Scientist: The target is a STAS domain-containing protein from Nocardioides, possibly just one domain of it: MALVPFVCTYDEGMRTLTLSGDLDEVGAGRLRQQLAAAMVDRSGSLVLDLSAVGSLPSSAVGVIAAARADMRAHFNSLDLVATPGTVASAVLPRYGMSVHAADTRAADHA

The starting binder is a nanobody of 124 residues: EVQLVESGGGLVQPGGSLRLSCAASGRTFNIVNVGWYRQAPGKGRELVAGINIEIGLIGYADSVKGRFTISRDNAKNTLYLQMNSLRPEDTAVYYCAFDRKFYRGRIRGHRKYWGQGTLVTVSS

Modelled complex:
Amino acid sequence: MALVPFVCTYDEGMRTLTLSGDLDEVGAGRLRQQLAAAMVDRSGSLVLDLSAVGSLPSSAVGVIAAARADMRAHFNSLDLVATPGTVASAVLPRYGMSVHAADTRAADHA
Amino acid sequence: EVQLVESGGGLVQPGGSLRLSCAASGRTFNIVNVGWYRQAPGKGRELVAGINIEIGLIGYADSVKGRFTISRDNAKNTLYLQMNSLRPEDTAVYYCAFDRKFYRGRIRGHRKYWGQGTLVTVSS
């Protein structure tokens, strides 16, 4: 089996970071830097979509927890999104971090 | 879009009071966070008071606790900041901000909207 490279893509218009692949310690570091960059202007809440993540080590969970706490301290949200049955949907709630299912029934136009 | 208009700023003596208003119009549904921020000359913008609507929590910066009160009038789409016992260090431009969630298909997003600001000057 081949490892899936970690990819982090930021959609500025949606303020959404989309993660895919297998996180390791290098990937956790890259995630921390991407979150910090998206949070620098304190302009609003962020979405972190983990639906395509194949592995989620404790170092990456720590990065997510720290970012979530910082966002909450400034009355913004770090919304964690994962499809049911994925690694993130199983792991993150065990650390007290609620995960939103992707909601295909809700539509909203900007 | 969401349009925000602040009012109620002005010149006031130390110990005085002001009430700021922020009227929201446009696409005012799915608002998840609201708050007041301020920026003093030469300083960064800082949170003063906020309401996380989704979980019902209200919070204040330590420097204003007990003196400032944030509130909403949902029927009028208006956010308020009651400022009592004002001090010269409260002098700043005050901004309201609304954080709106939206969806494009299954992808959830957020957008934050800012007002133009209203100046509060506390001076004897």

Where does it sit?

Colleague: Structures and outcomes here all come from computation, with no affinity measured. Numbering runs sequentially along each chain, not by an antibody scheme. The binder's CDR3 lies across the target's Met14, Ser45 and a strand surface bearing Thr16, Val47 and Asp79, and also reaches Asp108 in the tail. CDR1 touches Ser45 and that tail, while the framework meets the target's His74 and Phe75. Each trial makes one swap in the best design so far, the template.

Scientist: Take G109L. The binder's Gly109, in CDR3, only grazes the target's Met14, Thr16 and Val47. What does leucine do?

Colleague: It ranks worse, and the complex can't be modelled with confidence. There may be no room for a side chain, or the loop may need glycine's backbone freedom.

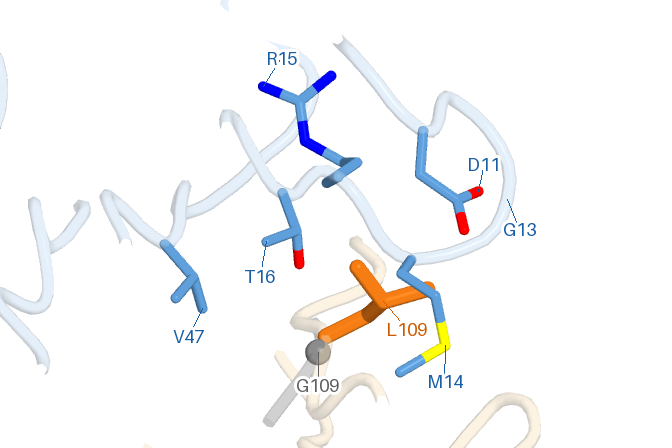
G109L is laid onto the earlier design's pose near the target's Met14, Thr16 and Val47, with the old side chain gray, the new one orange and target residues blue. In every panel, a dashed line is a polar contact in that particular model; a bond that most other predictions lack is treated as absent in the text.

Scientist: And H110Q? His110 in CDR3 pairs backbone to backbone with the target's Met14, rests on Ser45 and hydrogen-bonds to Asp79.

Colleague: That is a predicted loss, with no reliable placement of the binder. Glutamine can also form hydrogen bonds, so perhaps what it lacks is the flat, rigid ring.

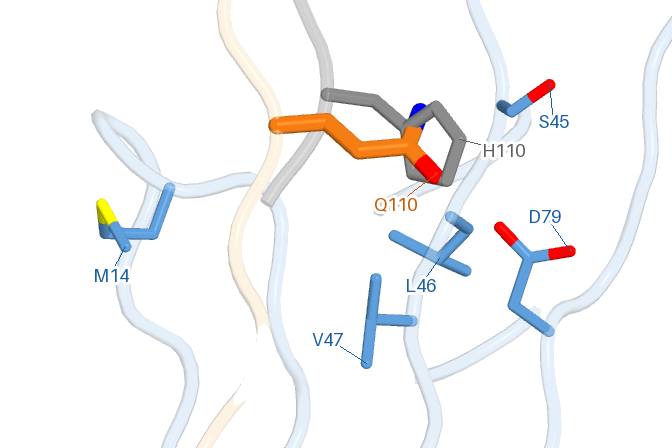
H110Q is shown with the target's Met14, Ser45 and Asp79.

Scientist: What about G109V, at the glycine that brushes the target's Met14, Thr16 and Val47?

Colleague: Computed binding goes down, and the pose is uncertain. Valine is smaller than leucine, but branching next to the backbone restricts the shapes a loop can take, which may count against it.

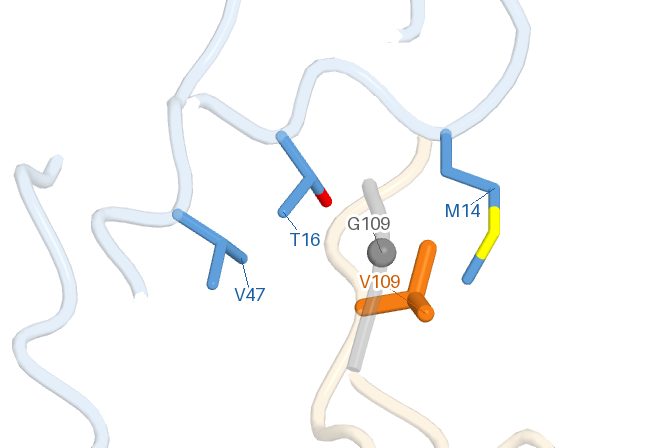
G109V is shown with the target's Met14, Thr16 and Val47.

Scientist: Tyr103 in CDR3 shares a backbone hydrogen bond with the target's Asp108. How does Y103S fare?

Colleague: It is expected to be a weaker binder, and no dependable pose emerges. Serine could make the same backbone bond, so the contacts don't explain this.

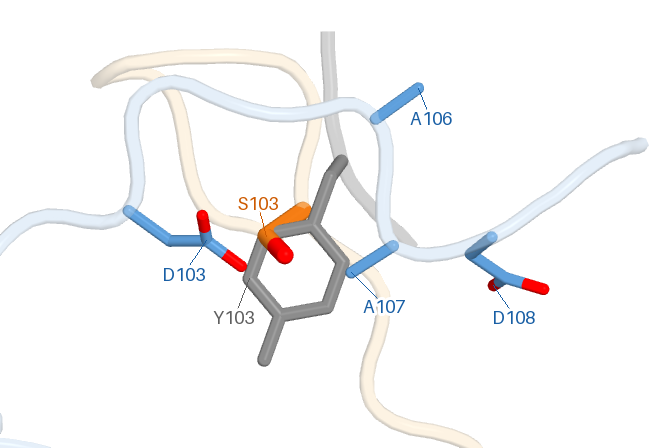
Y103S is shown with the target's Asp103, Ala106 and Asp108.

Scientist: In CDR1, Asn33 hydrogen-bonds to the target's Ser45. What happens with N33L?

Colleague: The swap is expected to reduce affinity, and the binder's position becomes unclear. Leucine has a similar shape but no polar tip, probably a poor match for a serine hydroxyl.

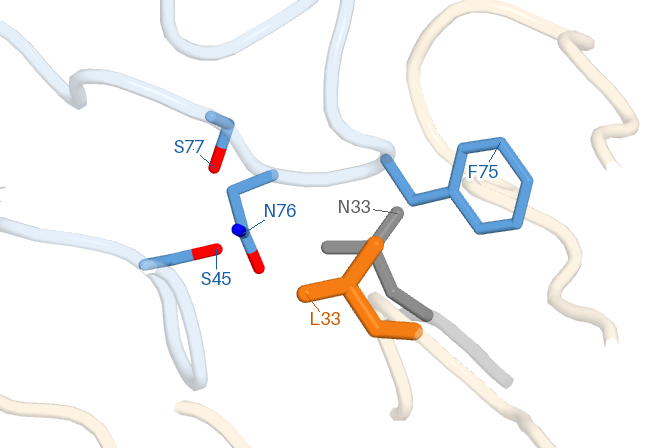
N33L is shown with the target's Ser45, Phe75, Asn76 and Ser77.

Scientist: G109D puts a charge where glycine skims the target's Met14, Thr16 and Val47. How does that rank?

Colleague: Worse, again without a trustworthy pose. Both hydrophobic and charged replacements lose here, which suggests that having no side chain is what matters. The starting design remains the template.

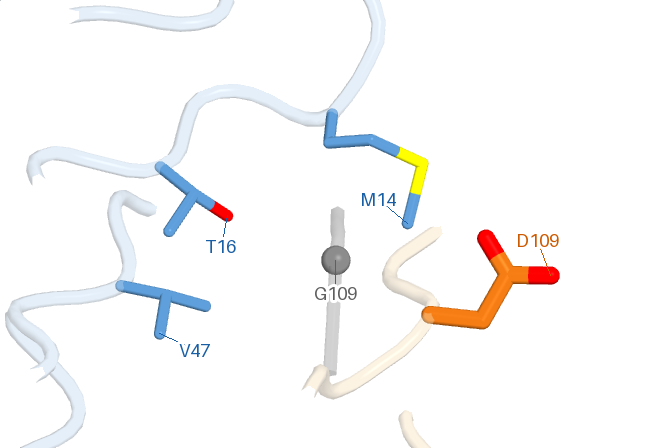
G109D is shown with the target's Met14, Thr16 and Val47.

Scientist: Ile107 in CDR3 makes only faint contact with the target's Met14, Thr16 and Asp49. What does I107R bring?

Colleague: A large predicted gain, and it becomes the template. Arginine forms a salt bridge with the target's Asp11 and packs against Met14. Its length probably lets it reach the acid while its carbon stem lies along the methionine. Elsewhere, the binder's Asn33 adds contact with Phe75 and a hydrogen bond to Ser77, and its Arg108 packs against Asp79.

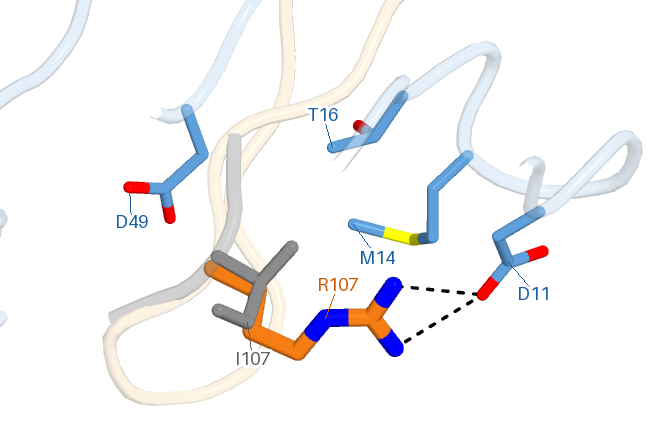
I107R is shown with the target's Asp11, Met14, Thr16 and Asp49.

Scientist: Over in CDR2, Ile55 leans on the target's helical Arg72. What about I55W?

Colleague: Computed binding falls. Tryptophan still touches Arg72, but the binder's Asn33 loses its bond to Ser77 and its Leu57 leaves Phe75. The bulky ring may nudge this side of the binder off the target's loop.

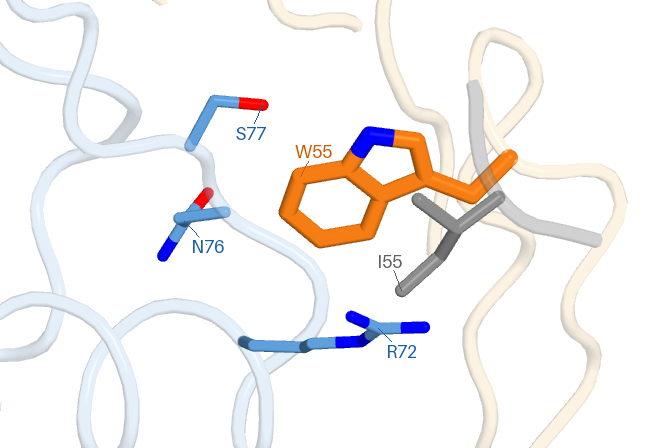
I55W is shown with the target's Arg72, Asn76 and Ser77.

Scientist: Gly50, also in CDR2, just brushes the target's Phe75. How does G50L do?

Colleague: It ranks far worse, with no convincing model of the complex. Leucine usually suits an aromatic neighbour, but here it may take up space that Phe75 needs.

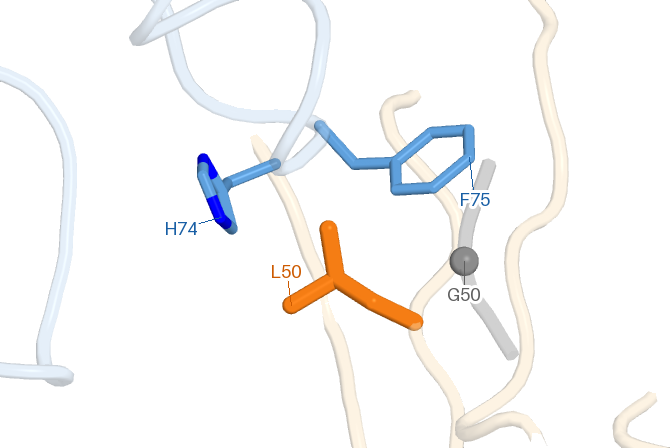
G50L is shown with the target's His74 and Phe75.

Scientist: Lys112 in CDR3 lies against the target's Gly44 and hydrogen-bonds to Asn76. What follows from K112Q?

Colleague: A large predicted loss. Glutamine touches Ser43 instead, and the binder's Asn33 loses its contacts with Phe75 and Ser77. Being shorter and neutral, glutamine may be unable to bridge the two target loops as lysine does.

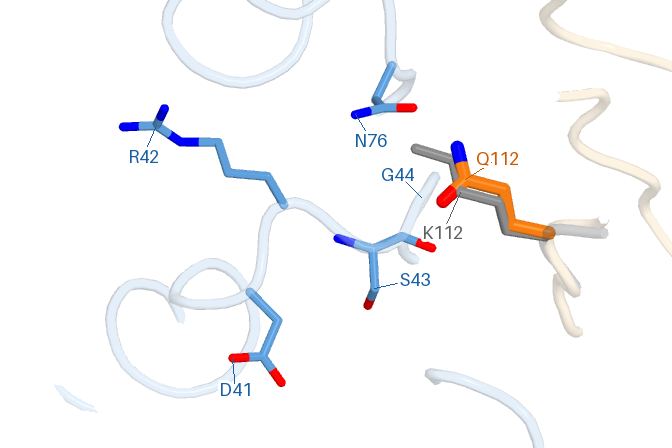
K112Q is shown with the target's Ser43, Gly44 and Asn76.

Scientist: And K112L, replacing that same lysine between the target's Gly44 and Asn76?

Colleague: It is expected to be a weaker binder, though the drop is smaller. Leucine packs against Ser43 and Gly44, and the binder's Asn52 gains a hydrogen bond to Ser77. Neither replacement keeps the bond to Asn76, so lysine's long reach and amino tip seem useful.

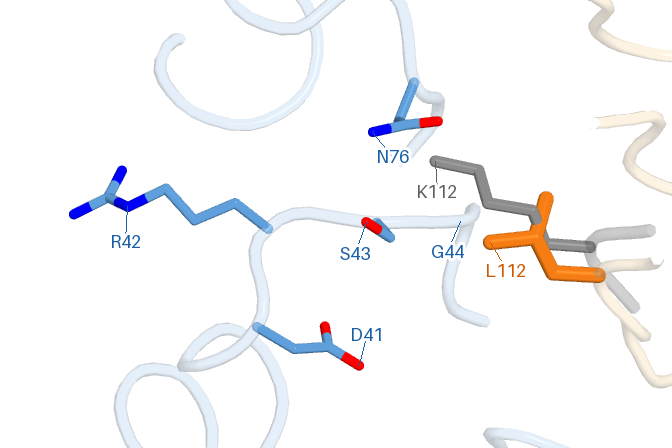
K112L is shown with the target's Ser43, Gly44 and Asn76.

Scientist: Phe102 in CDR3 rests on the target's Met14. What is the prediction for F102K?

Colleague: Computed binding goes down sharply. Lysine still touches Met14, and the binder's Tyr103 picks up Ala106, but its Arg107 comes off Met14 and its Asn33 off Phe75 and Ser77. An aromatic face probably covers methionine better than a flexible, charged chain can.

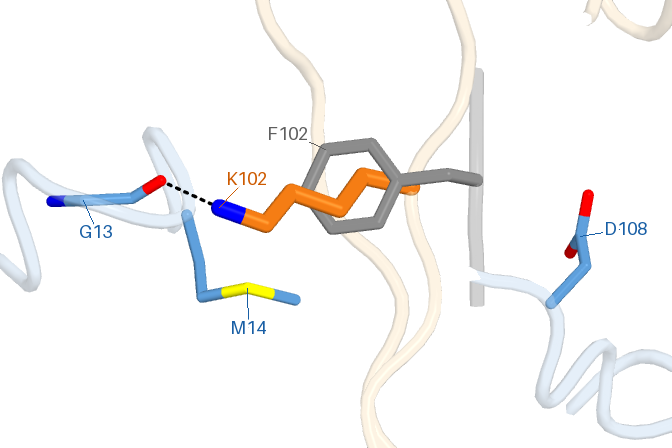
F102K is shown with the target's Gly13, Met14 and Asp108.

Scientist: What does G50T do, where glycine has that light contact with the target's Phe75?

Colleague: It is expected to reduce affinity greatly. Threonine does pack on Phe75, and the binder's Asn52 bonds to that residue's backbone. But the binder's Asn33 loses its contacts with Ser45, Phe75 and Ser77. Together with leucine, this suggests that added bulk here unseats the target's loop, so a new contact can cost more than it brings.

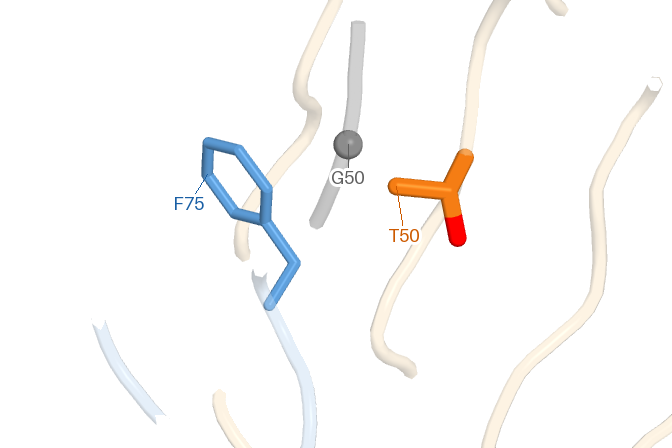
G50T is shown with the target's Phe75.

Scientist: In this template, His110 has its backbone bond to the target's Met14, touches Ser45, Leu46 and Asp79, and hydrogen-bonds to Asp79. How does H110N compare?

Colleague: It ranks much worse. Asparagine keeps the backbone bond and Ser45, but loses Leu46 and Asp79. The binder's Tyr103 and Arg106 also slip off the target's Asp103 and Thr104. Its Glu54 no longer sits by the like-charged Asp79, but that doesn't compensate. As with glutamine, an amide seems not to fill the ring's space.

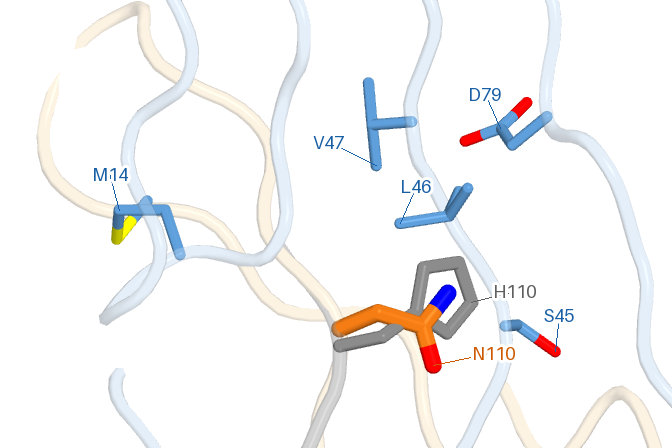
H110N is shown with the target's Met14, Ser45, Leu46 and Asp79.

Scientist: The binder's Asn33 now hydrogen-bonds to the target's Ser45 and Ser77 and touches Phe75 and Asn76. What about N33Y?

Colleague: The predicted loss is large, and the pose can't be trusted. Tyrosine has a hydroxyl, but much farther from the backbone. Taken with leucine, it implies that this spot suits something both small and polar.

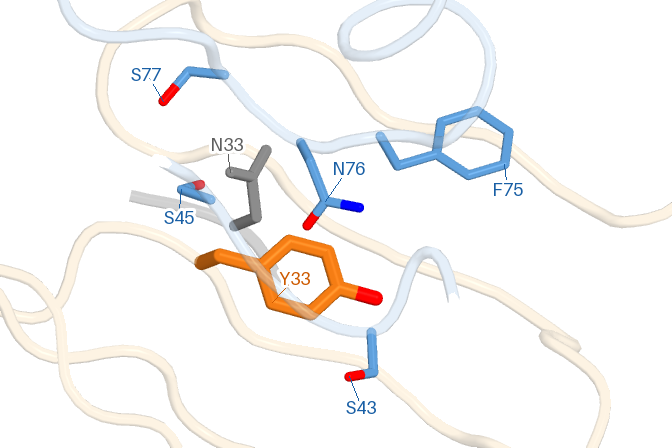
N33Y is shown with the target's Ser45, Phe75, Asn76 and Ser77.

Scientist: Lys101 in CDR3 hardly reaches the target's Asp108. K101R keeps the charge, so what comes of it?

Colleague: It is expected to enhance affinity, and joins I107R in the template. Arginine forms a salt bridge with a different target acid, Asp79, probably helped by its longer reach and broad guanidinium group. The binder's Asn52 also gains contact with Phe75. Some hydrogen bonds go: from the binder's Asn33 to Ser45, its Asp99 to the Ser45 backbone, and its Tyr103 to Asp108. The gains apparently outweigh them.

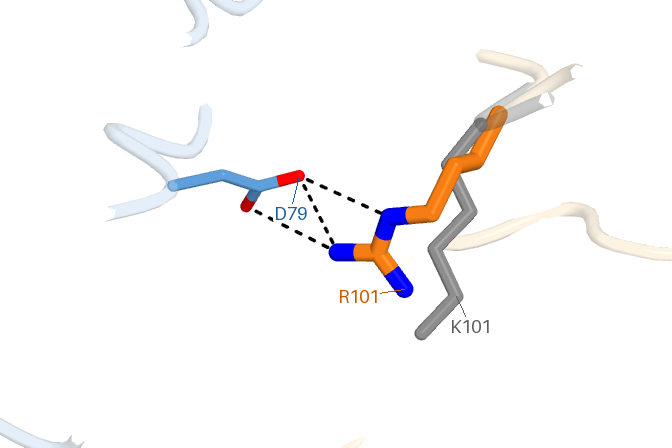
K101R is shown with the target's Asp79.

Scientist: Arg104 in CDR3 packs against the target's Met14. What does R104P do?

Colleague: Computed binding is essentially unchanged, so the template keeps arginine. Proline also sits on Met14. The binder's Arg27 and Arg100 gain bonds to the backbone of the target's His109, and its Phe102 touches Asp108, without net benefit. Position 104 seems to offer packing more than charge.

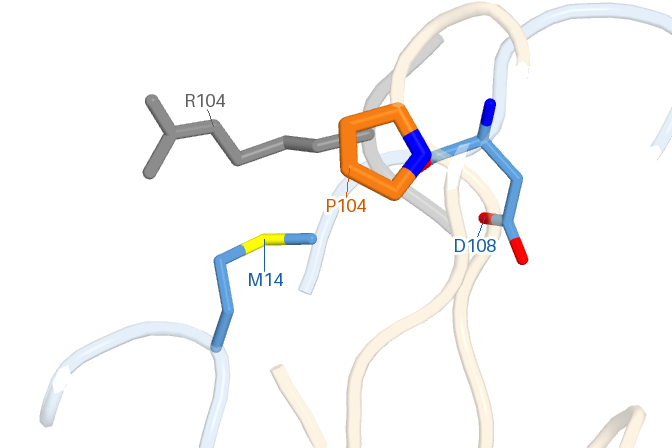
R104P is shown with the target's Met14 and Asp108.

Scientist: The binder's His110 currently touches the target's Ser45 and Asp79, with a hydrogen bond to the latter. How does H110F fare?

Colleague: It is expected to be a stronger binder and is carried forward. Phenylalanine gives up the hydrogen bond but packs against Ser45, Leu46, Val47, Ser77 and Asp79. Both amides lost and a larger ring gains, so filling this partly hydrophobic patch appears to matter more than polarity. With the binder's Arg101 and Arg108 paired to Asp79, that acid may not need histidine.

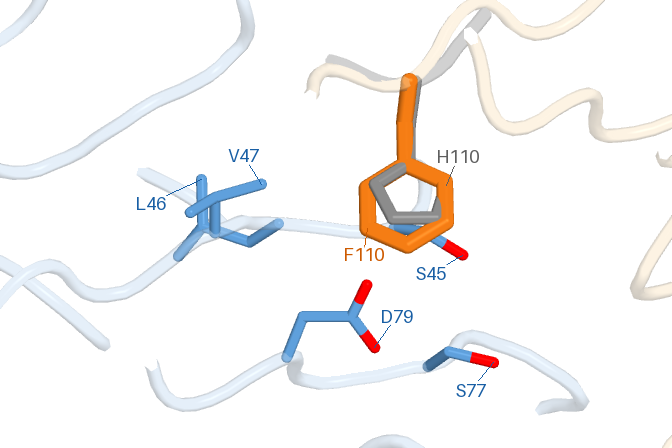
H110F is shown with the target's Ser45, Leu46, Val47, Ser77 and Asp79.

Scientist: Arg27 in CDR1 only grazes the target's Asp108 and His109. What about R27T?

Colleague: That ranks worse, so arginine stays. Threonine makes no lasting contact. The binder's Asp99 gains packing on Gly44 and Ser45, but its Asn33 and Phe110 lose Ser77, its Lys112 loses the bond to Asn76, and its Glu54 comes near the like-charged Asp79. Arginine's charge may help near the acidic tail, though its slight contacts don't explain these distant shifts.

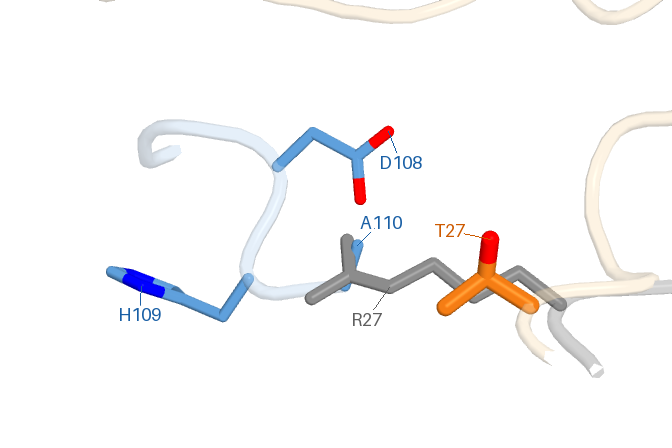
R27T is shown with the target's Asp108, His109 and Ala110.

Scientist: Which design is best overall?

Colleague: The one carrying I107R, K101R and H110F. It ranks far better than the start, and its interface is predicted with confidence. Its sequence is: EVQLVESGGGLVQPGGSLRLSCAASGRTFNIVNVGWYRQAPGKGRELVAGINIEIGLIGYADSVKGRFTISRDNAKNTLYLQMNSLRPEDTAVYYCAFDRRFYRGRRRGFRKYWGQGTLVTVSS

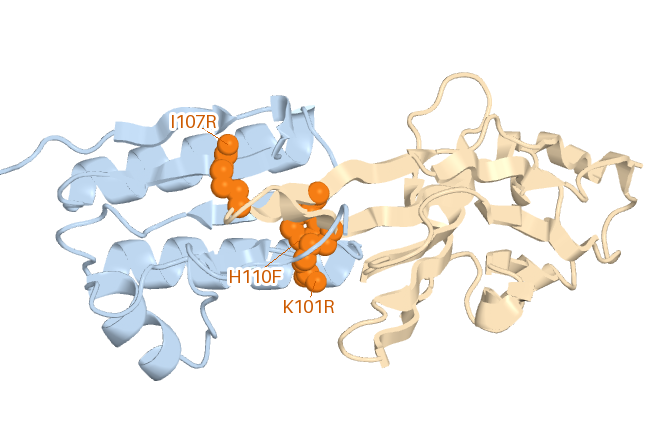
The whole final complex is shown with the target pale blue, the binder pale orange and the side chains that differ from the start as orange spheres.

Scientist: So what does this target want from a binder?

Colleague: The predictions favor a CDR3 that brings arginines to the target's acids: Arg107 to Asp11, Arg101 and Arg108 to Asp79, and Arg100 to Asp108. They also favor aromatic packing, with the binder's Phe110 over Ser45, Leu46 and Val47, and its Phe102 on Met14. The target's loops are best met by the binder's small, polar Asn33 at Phe75 and Ser77, and by its long Lys112 at Gly44 and Asn76. Binder position 104 tolerates proline.

In the binder, the predictions argue against replacing Gly50 or Gly109, enlarging Ile55 to tryptophan, or putting an amide at 110 or lysine at 102. They also disfavor shortening Arg27 or Tyr103, however modest their contacts look. Several losing swaps break the bond from the binder's Asn33 to the target's Ser77, so it is worth watching even when the swap lies elsewhere.